# Design review: a minibinder against Csx3

The target was Csx3, a bacterial CRISPR-associated protein. Its site combined loops with neighboring strand and helix residues, and faced the first and third helices of a 65-residue minibinder.

Target sequence: MANTYKISAETVSENTVLLKLAFGEPAQNDEIVRDAVAALEDLNLQGGETVLLNGPASLPAACAIAHGVCHLYKEVAVFDPKMGAYVVAVSHGGREIGTLIKA

Starting binder: SDKEKVMAIMSEFAEKAAKDPEMSAEDAFEEFVSYIEKNGSPEMKEFVLKNRKKFGDMFEDMYFQ

A model of the two together, with the target as the first chain:
Amino acid sequence: MANTYKISAETVSENTVLLKLAFGEPAQNDEIVRDAVAALEDLNLQGGETVLLNGPASLPAACAIAHGVCHLYKEVAVFDPKMGAYVVAVSHGGREIGTLIKA
Amino acid sequence: SDKEKVMAIMSEFAEKAAKDPEMSAEDAFEEFVSYIEKNGSPEMKEFVLKNRKKFGDMFEDMYFQ
Repeated sequence: MANTYKISAETVSENTVLLKLAFGEPAQNDEIVRDAVAALEDLNLQGGETVLLNGPASLPAACAIAHGVCHLYKEVAVFDPKMGAYVVAVSHGGREIGTLIKA
Repeated sequence: SDKEKVMAIMSEFAEKAAKDPEMSAEDAFEEFVSYIEKNGSPEMKEFVLKNRKKFGDMFEDMYFQ
């Protein structure tokens, strides 16, 4: 059971899934990363064109999540609160890395 | 619950800090702690105190996103 990190999935459009990221119980990154991977696996994501990541995450957690989905989606984009947009961080035939996707 | 309220408040301060390039992780953490100390229930205050290092580390780590 993922006690220190929560991930939920929302279908935004036919080709796009949003992963909503949130902290659970307070913890350090070793537990948080393990729980993030477990939470991601429990979603049983089917793959597609675009996965969007939005929510608080440390660099270790963000890396683990991106790695866990990069084989399933043509592009992975991460929300930047300062820009108010998703930034494409991984692309396998999707948009150019660094492209902004409007929130 | 009081724990859920604290985590929601933490998320609000983290988001505020993520939007403001002039606010450090340390500033955001201290503002969070101060807010809880001023406005929180005794249980919320104890929860933050008991987990102070963990909360501080969580704030510091989020700033590299």

All structures and effects on binding were computational predictions, not measurements. Each design changed binder residues in the baseline, the best design up to that point.

## Methionine 10 to glutamate, phenylalanine 47 to tyrosine

Against the starting baseline, the Glu10/Tyr47 design ranked lower for predicted binding and was dropped. Met10 had rested on target Phe23, and Phe47 on target Pro26. Adding polarity to these nonpolar contacts may have hurt, but no reliable pose emerged to show how.

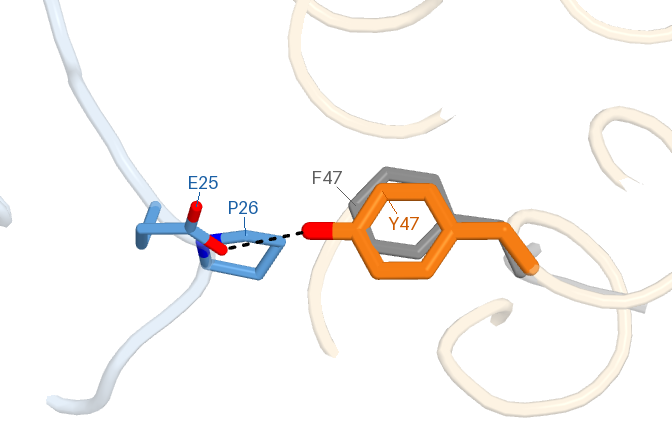
Phenylalanine 47 to tyrosine, with the old side chain gray, the new one orange, and target Glu25 and Pro26 blue. Here and below, any dashes link polar atoms that lie close in one sampled model; the text counts only contacts that most of the models share.

## Lysine 19 to glutamate, phenylalanine 64 to tyrosine

With Glu19 and Tyr64, the modelled interface was plausibly as stable as before, so the baseline stood. Glu19 only grazed target Pro81, where lysine had packed. Neither aromatic residue at loop position 64 engaged the target consistently.

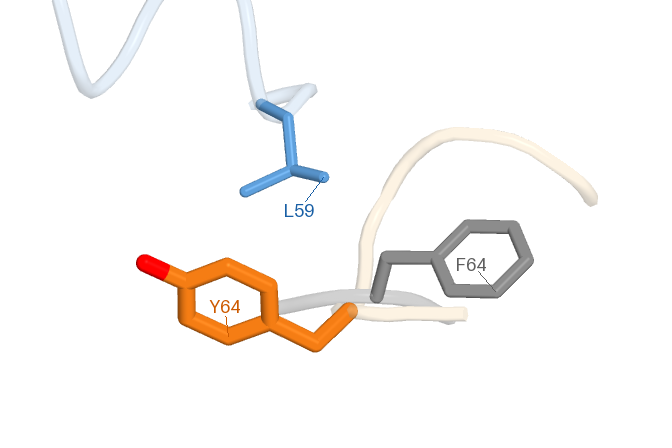
Phenylalanine 64 to tyrosine, with target Leu59.

## Alanine 18 to leucine, lysine 54 to threonine

Leu18 and Thr54 were predicted to favor complex formation and entered the baseline. Leucine kept alanine's contact with target Pro81, offering more nonpolar surface. The shorter, uncharged Thr54 retained target Pro26 and added Ala27, while binder Asp57 gained packing against target Gln28. Either change could have contributed.

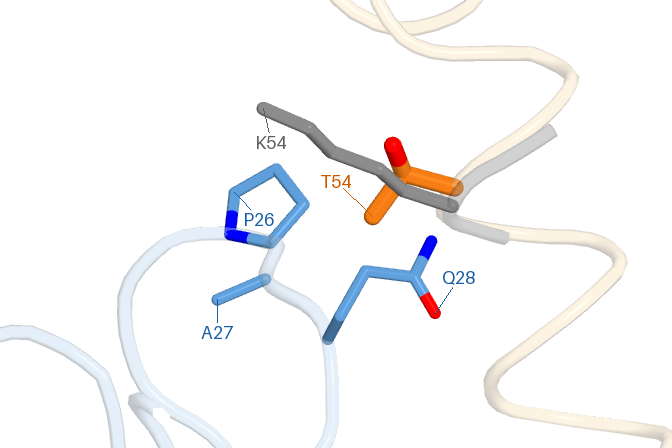
Lysine 54 to threonine, with target Pro26, Ala27 and Gln28.

## Methionine 10 to glutamine, methionine 62 to lysine

The Gln10/Lys62 design ranked far below the baseline for predicted binding and was discarded. Met10 had lain against target Phe23, and Met62 against target Pro56. The new pose was uncertain, but polar groups probably suited these hydrophobic rings poorly.

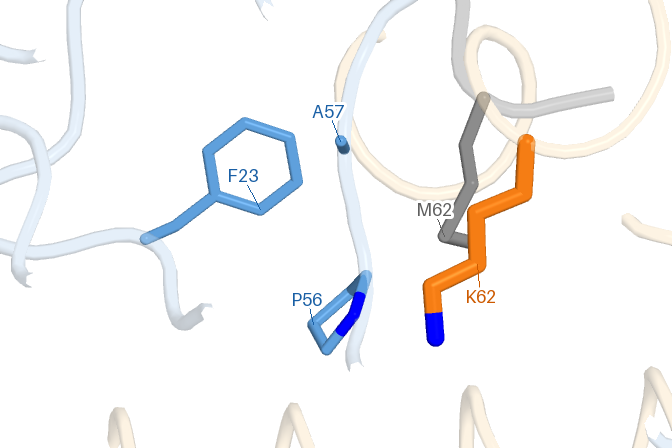
Methionine 62 to lysine, with target Phe23, Pro56 and Ala57.

## Lysine 19 to arginine, glutamine 65 to asparagine

Arg19 and Asn65 left modelled stability about the same and were not kept. Arginine preserved the packing on target Pro81. The shorter Asn65 lost glutamine's hydrogen bond to the backbone of target Ala57, suggesting that this terminal bond was dispensable.

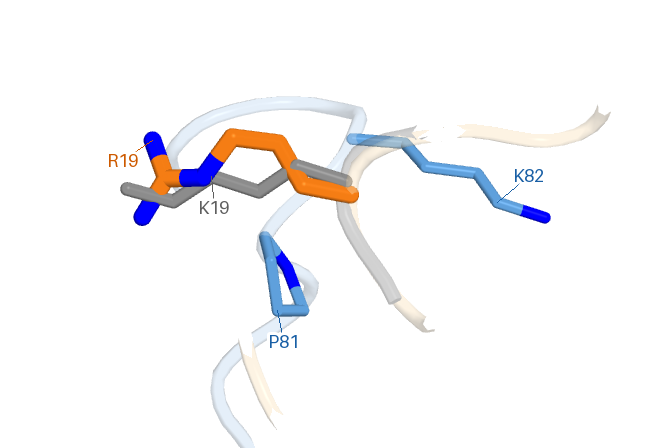
Lysine 19 to arginine, with target Pro81 and Lys82.

## Serine 11 to asparagine, asparagine 51 to histidine

Asn11 and His51 were predicted to favor complex formation strongly, giving a new baseline. Ser11 had merely brushed target Phe23 and Pro56. Asparagine's longer reach brought packing against target Ala22 and Phe23, plus a hydrogen bond to the Phe23 backbone. His51 stayed on target Pro26.

Binder Met7 also gained target Glu25, while binder Ala14 and Leu18 gained target Pro56. The backbone bond may have seated the first helix more closely, though neither change was tested alone.

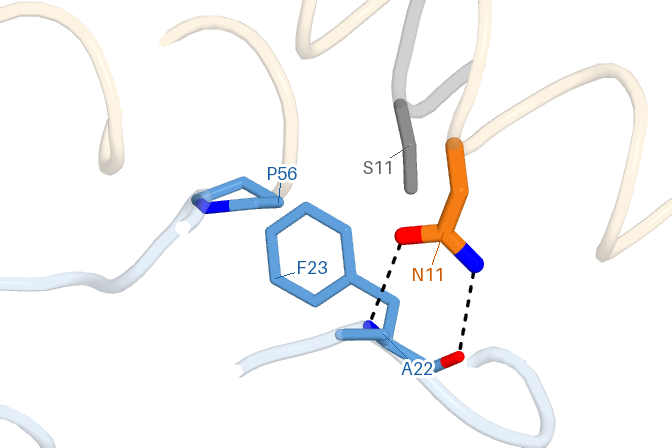
Serine 11 to asparagine, with target Ala22, Phe23 and Pro56.

## Lysine 19 to alanine, phenylalanine 29 to leucine

The Ala19/Leu29 design ranked above the baseline for predicted binding and replaced it. Position 19 skimmed target Pro81 before and after, and position 29, in the second helix, stayed out of steady contact. Binder Phe64 lost its packing on target Leu59. These contacts did not explain the gain.

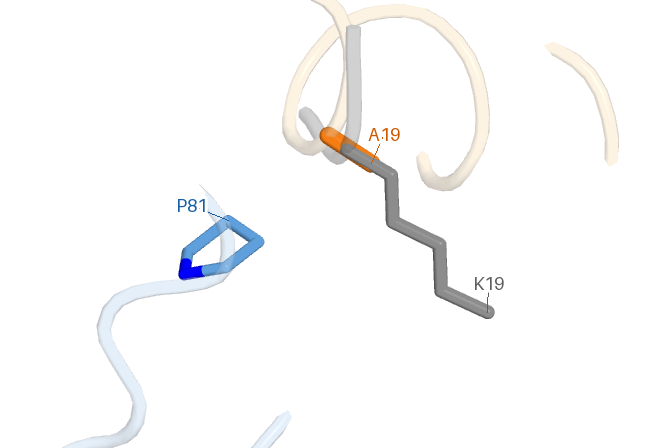
Lysine 19 to alanine, with target Pro81.

## Aspartate 61 to asparagine, methionine 62 to valine

With Asn61 and Val62, the modelled interface was plausibly just as stable, and the baseline remained. Asn61 lost aspartate's hydrogen bond to target Asn29, while valine kept methionine's contact with target Phe23. Binder Glu15 gained target Pro56. The bond seemed expendable here, and a smaller hydrophobic residue apparently sufficed at 62.

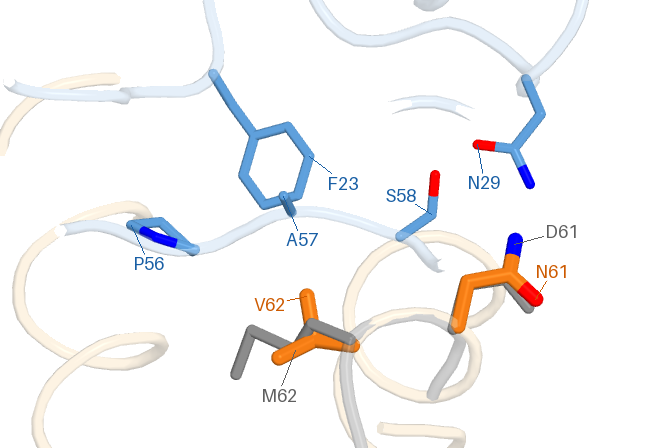
Methionine 62 to valine and aspartate 61 to asparagine, with target Phe23, Asn29, Pro56 and Ser58.

## Methionine 7 to phenylalanine, leucine 18 to phenylalanine

Phe7 and Phe18 were predicted to disfavor complex formation strongly and were dropped. Phe7 added target Pro26 to methionine's contacts with Gly24 and Glu25. Phe18 kept target Pro81 but lost Pro56. Although other first-helix residues gained contacts, the rigid rings may have fitted less well than the flexible chains they replaced.

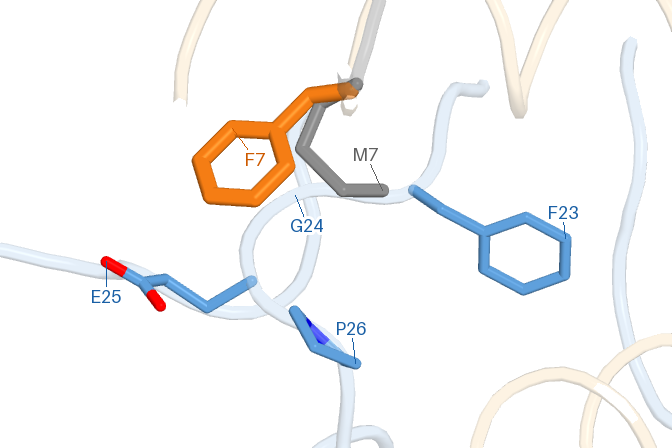
Methionine 7 to phenylalanine, with target Phe23, Gly24, Glu25 and Pro26.

## Methionine 58 to threonine, aspartate 61 to tyrosine

Benchmarked against the baseline, the Thr58/Tyr61 design ranked far lower for predicted binding and was set aside. Met58 had spanned target Phe23 and Pro26, whereas threonine reached only Phe23. Tyr61 traded the hydrogen bond to target Asn29 for one to Gln28 and packed against Gln28, Asn29 and Ser58. Losing methionine's nonpolar bridge, or accommodating tyrosine's bulk, may have outweighed these additions.

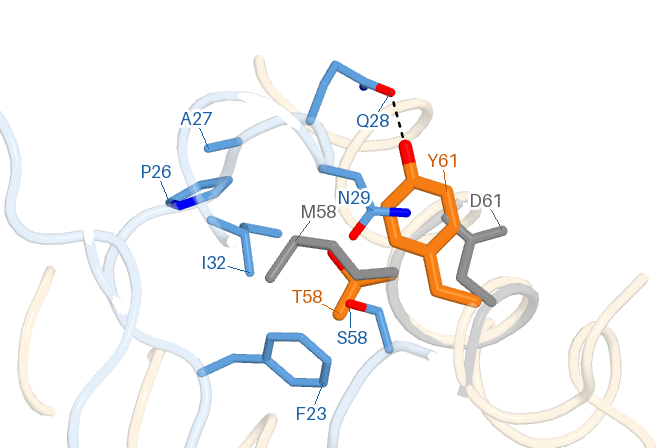
Aspartate 61 to tyrosine and methionine 58 to threonine, with target Phe23, Pro26, Gln28, Asn29 and Ser58.

## Leucine 18 to phenylalanine, phenylalanine 47 to alanine

With Phe18 and Ala47, the modelled interface was plausibly much less stable, so the baseline stayed. Phe18 again held target Pro81 without Pro56, and the small Ala47 no longer reached target Pro26. Both changes removed packing against a proline, a likely cause despite new contacts from binder Met7 and Ala14.

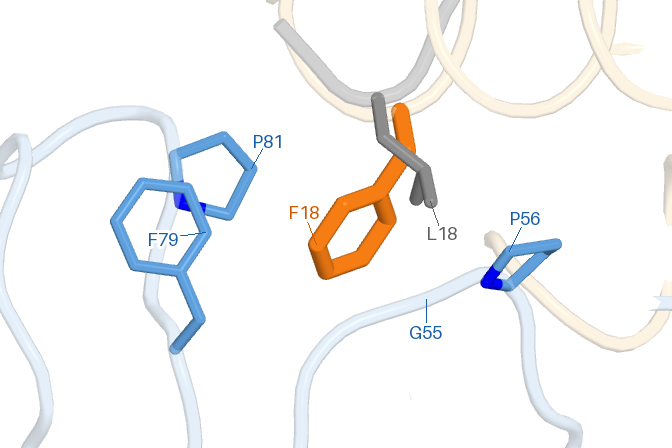
Leucine 18 to phenylalanine, with target Gly55, Pro56, Phe79 and Pro81.

## Threonine 54 to glutamate, methionine 58 to tyrosine

Glu54 and Tyr58 were predicted to hinder complex formation greatly and were not retained. Glu54 kept threonine's contacts with target Pro26 and Ala27. Tyr58 held target Phe23, reached Ile32 and hydrogen-bonded to the Glu25 and Ala27 backbones, but lost Pro26. Binder Asp57 also lost its bond to target Gln28. As with threonine at 58, the broken bridge between Phe23 and Pro26 may have mattered.

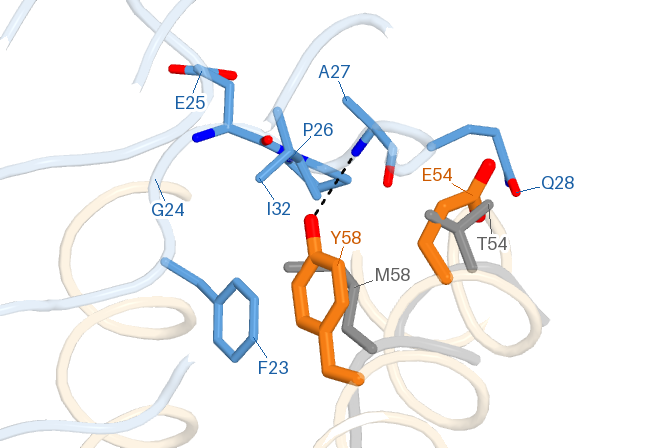
Methionine 58 to tyrosine and threonine 54 to glutamate, with target Phe23, Glu25, Pro26, Ala27 and Ile32.

## Phenylalanine 55 to asparagine, aspartate 61 to glutamate

The Asn55/Glu61 design fell far below the baseline for predicted binding and was discarded. Phe55 had packed against target Pro26, and Asp61 had bonded to target Asn29. No dependable pose resulted. Since that bond had seemed expendable, the lost aromatic ring was the likelier cause, though the longer glutamate could not be excluded.

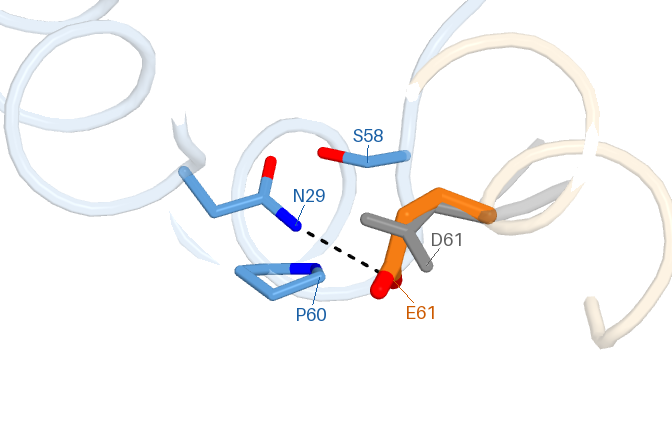
Aspartate 61 to glutamate, with target Asn29, Ser58 and Pro60.

## Alanine 14 to valine, aspartate 57 to leucine

Val14 and Leu57 gave a plausibly less stable modelled interface and were dropped. Valine added target Phe23 to alanine's contact with Pro56, but binder Leu18 lost Pro56, perhaps through crowding. Leucine could not make aspartate's hydrogen bond to target Gln28 and only grazed it. Scattered new contacts elsewhere apparently did not compensate.

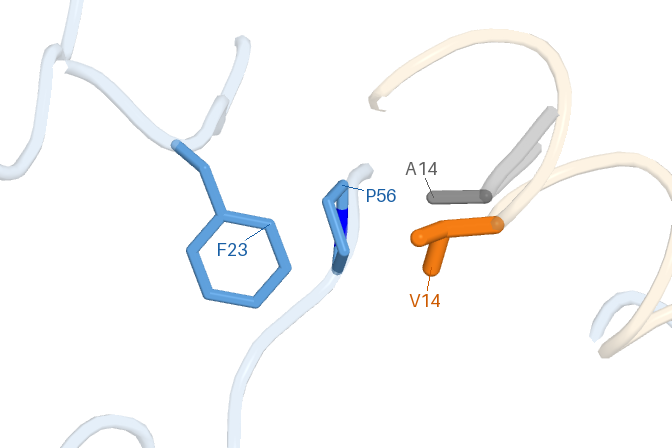
Alanine 14 to valine, with target Phe23 and Pro56.

## Alanine 19 to lysine, glutamine 65 to asparagine

Lys19 and Asn65 were predicted to leave complex formation essentially unaffected, and the baseline stood. Both positions touched the target only lightly before and after, 19 at Pro81 and 65 around Leu59. Restoring lysine at no evident cost hinted that the earlier gain owed more to Leu29 than to Ala19.

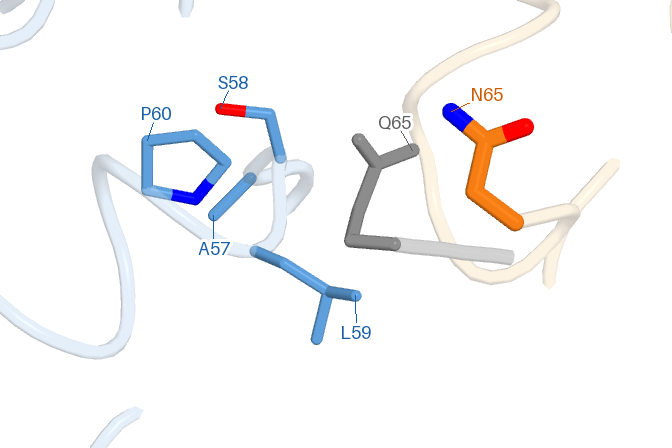
Glutamine 65 to asparagine, with target Ala57, Ser58 and Leu59.

## Methionine 7 to glutamine, threonine 54 to leucine

The Gln7/Leu54 design ranked far below the baseline for predicted binding and was not kept. Gln7 preserved contact with target Gly24 and Glu25, while Leu54 added target Gln28 to Pro26 and Ala27. The contacts did not account for the decline. Polarity at 7 or bulk at 54 were possible causes.

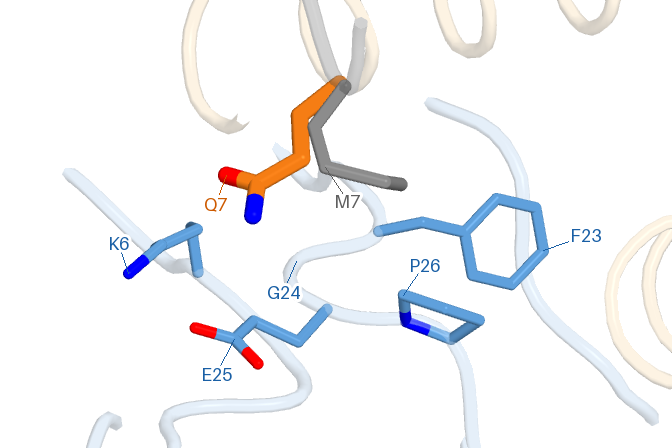
Methionine 7 to glutamine, with target Gly24, Glu25 and Pro26.

## What the predictions favored

The best design carried Asn11, Leu18, Ala19, Leu29, His51 and Thr54. It had a confidently modelled interface and ranked far above the start for predicted binding.

Final binder: SDKEKVMAIMNEFAEKALADPEMSAEDALEEFVSYIEKNGSPEMKEFVLKHRKTFGDMFEDMYFQ

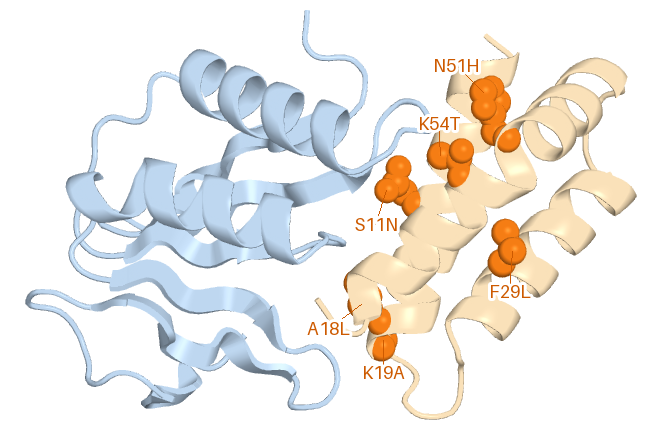
The whole final complex, with the target pale blue, the binder pale orange and the changed side chains as orange spheres.

Because changes came in pairs, individual preferences remained inferences. The predictions favored hydrophobic cover for target Phe23 from binder Met10 and either methionine or valine at 62. Target Pro26 was best surrounded by binder Phe47, His51, Phe55 and a compact Thr54, with Met58 bridging to Phe23.

Along the first helix, they favored Met7 against target Gly24 and Glu25, Asn11 bonding to the Phe23 backbone, a small Ala14 at Pro56, and Leu18 spanning Pro56 and Pro81. On the third helix, Asp57 suited target Gln28, while 61 accepted aspartate or asparagine. Binder positions 19, 64 and 65 appeared tolerant.

The predictions argued against polar replacements at binder positions 7, 10, 55 and 62, aromatic rings at 7, 18, 58 and 61, and giving up packing on the target's prolines, even for new hydrogen bonds.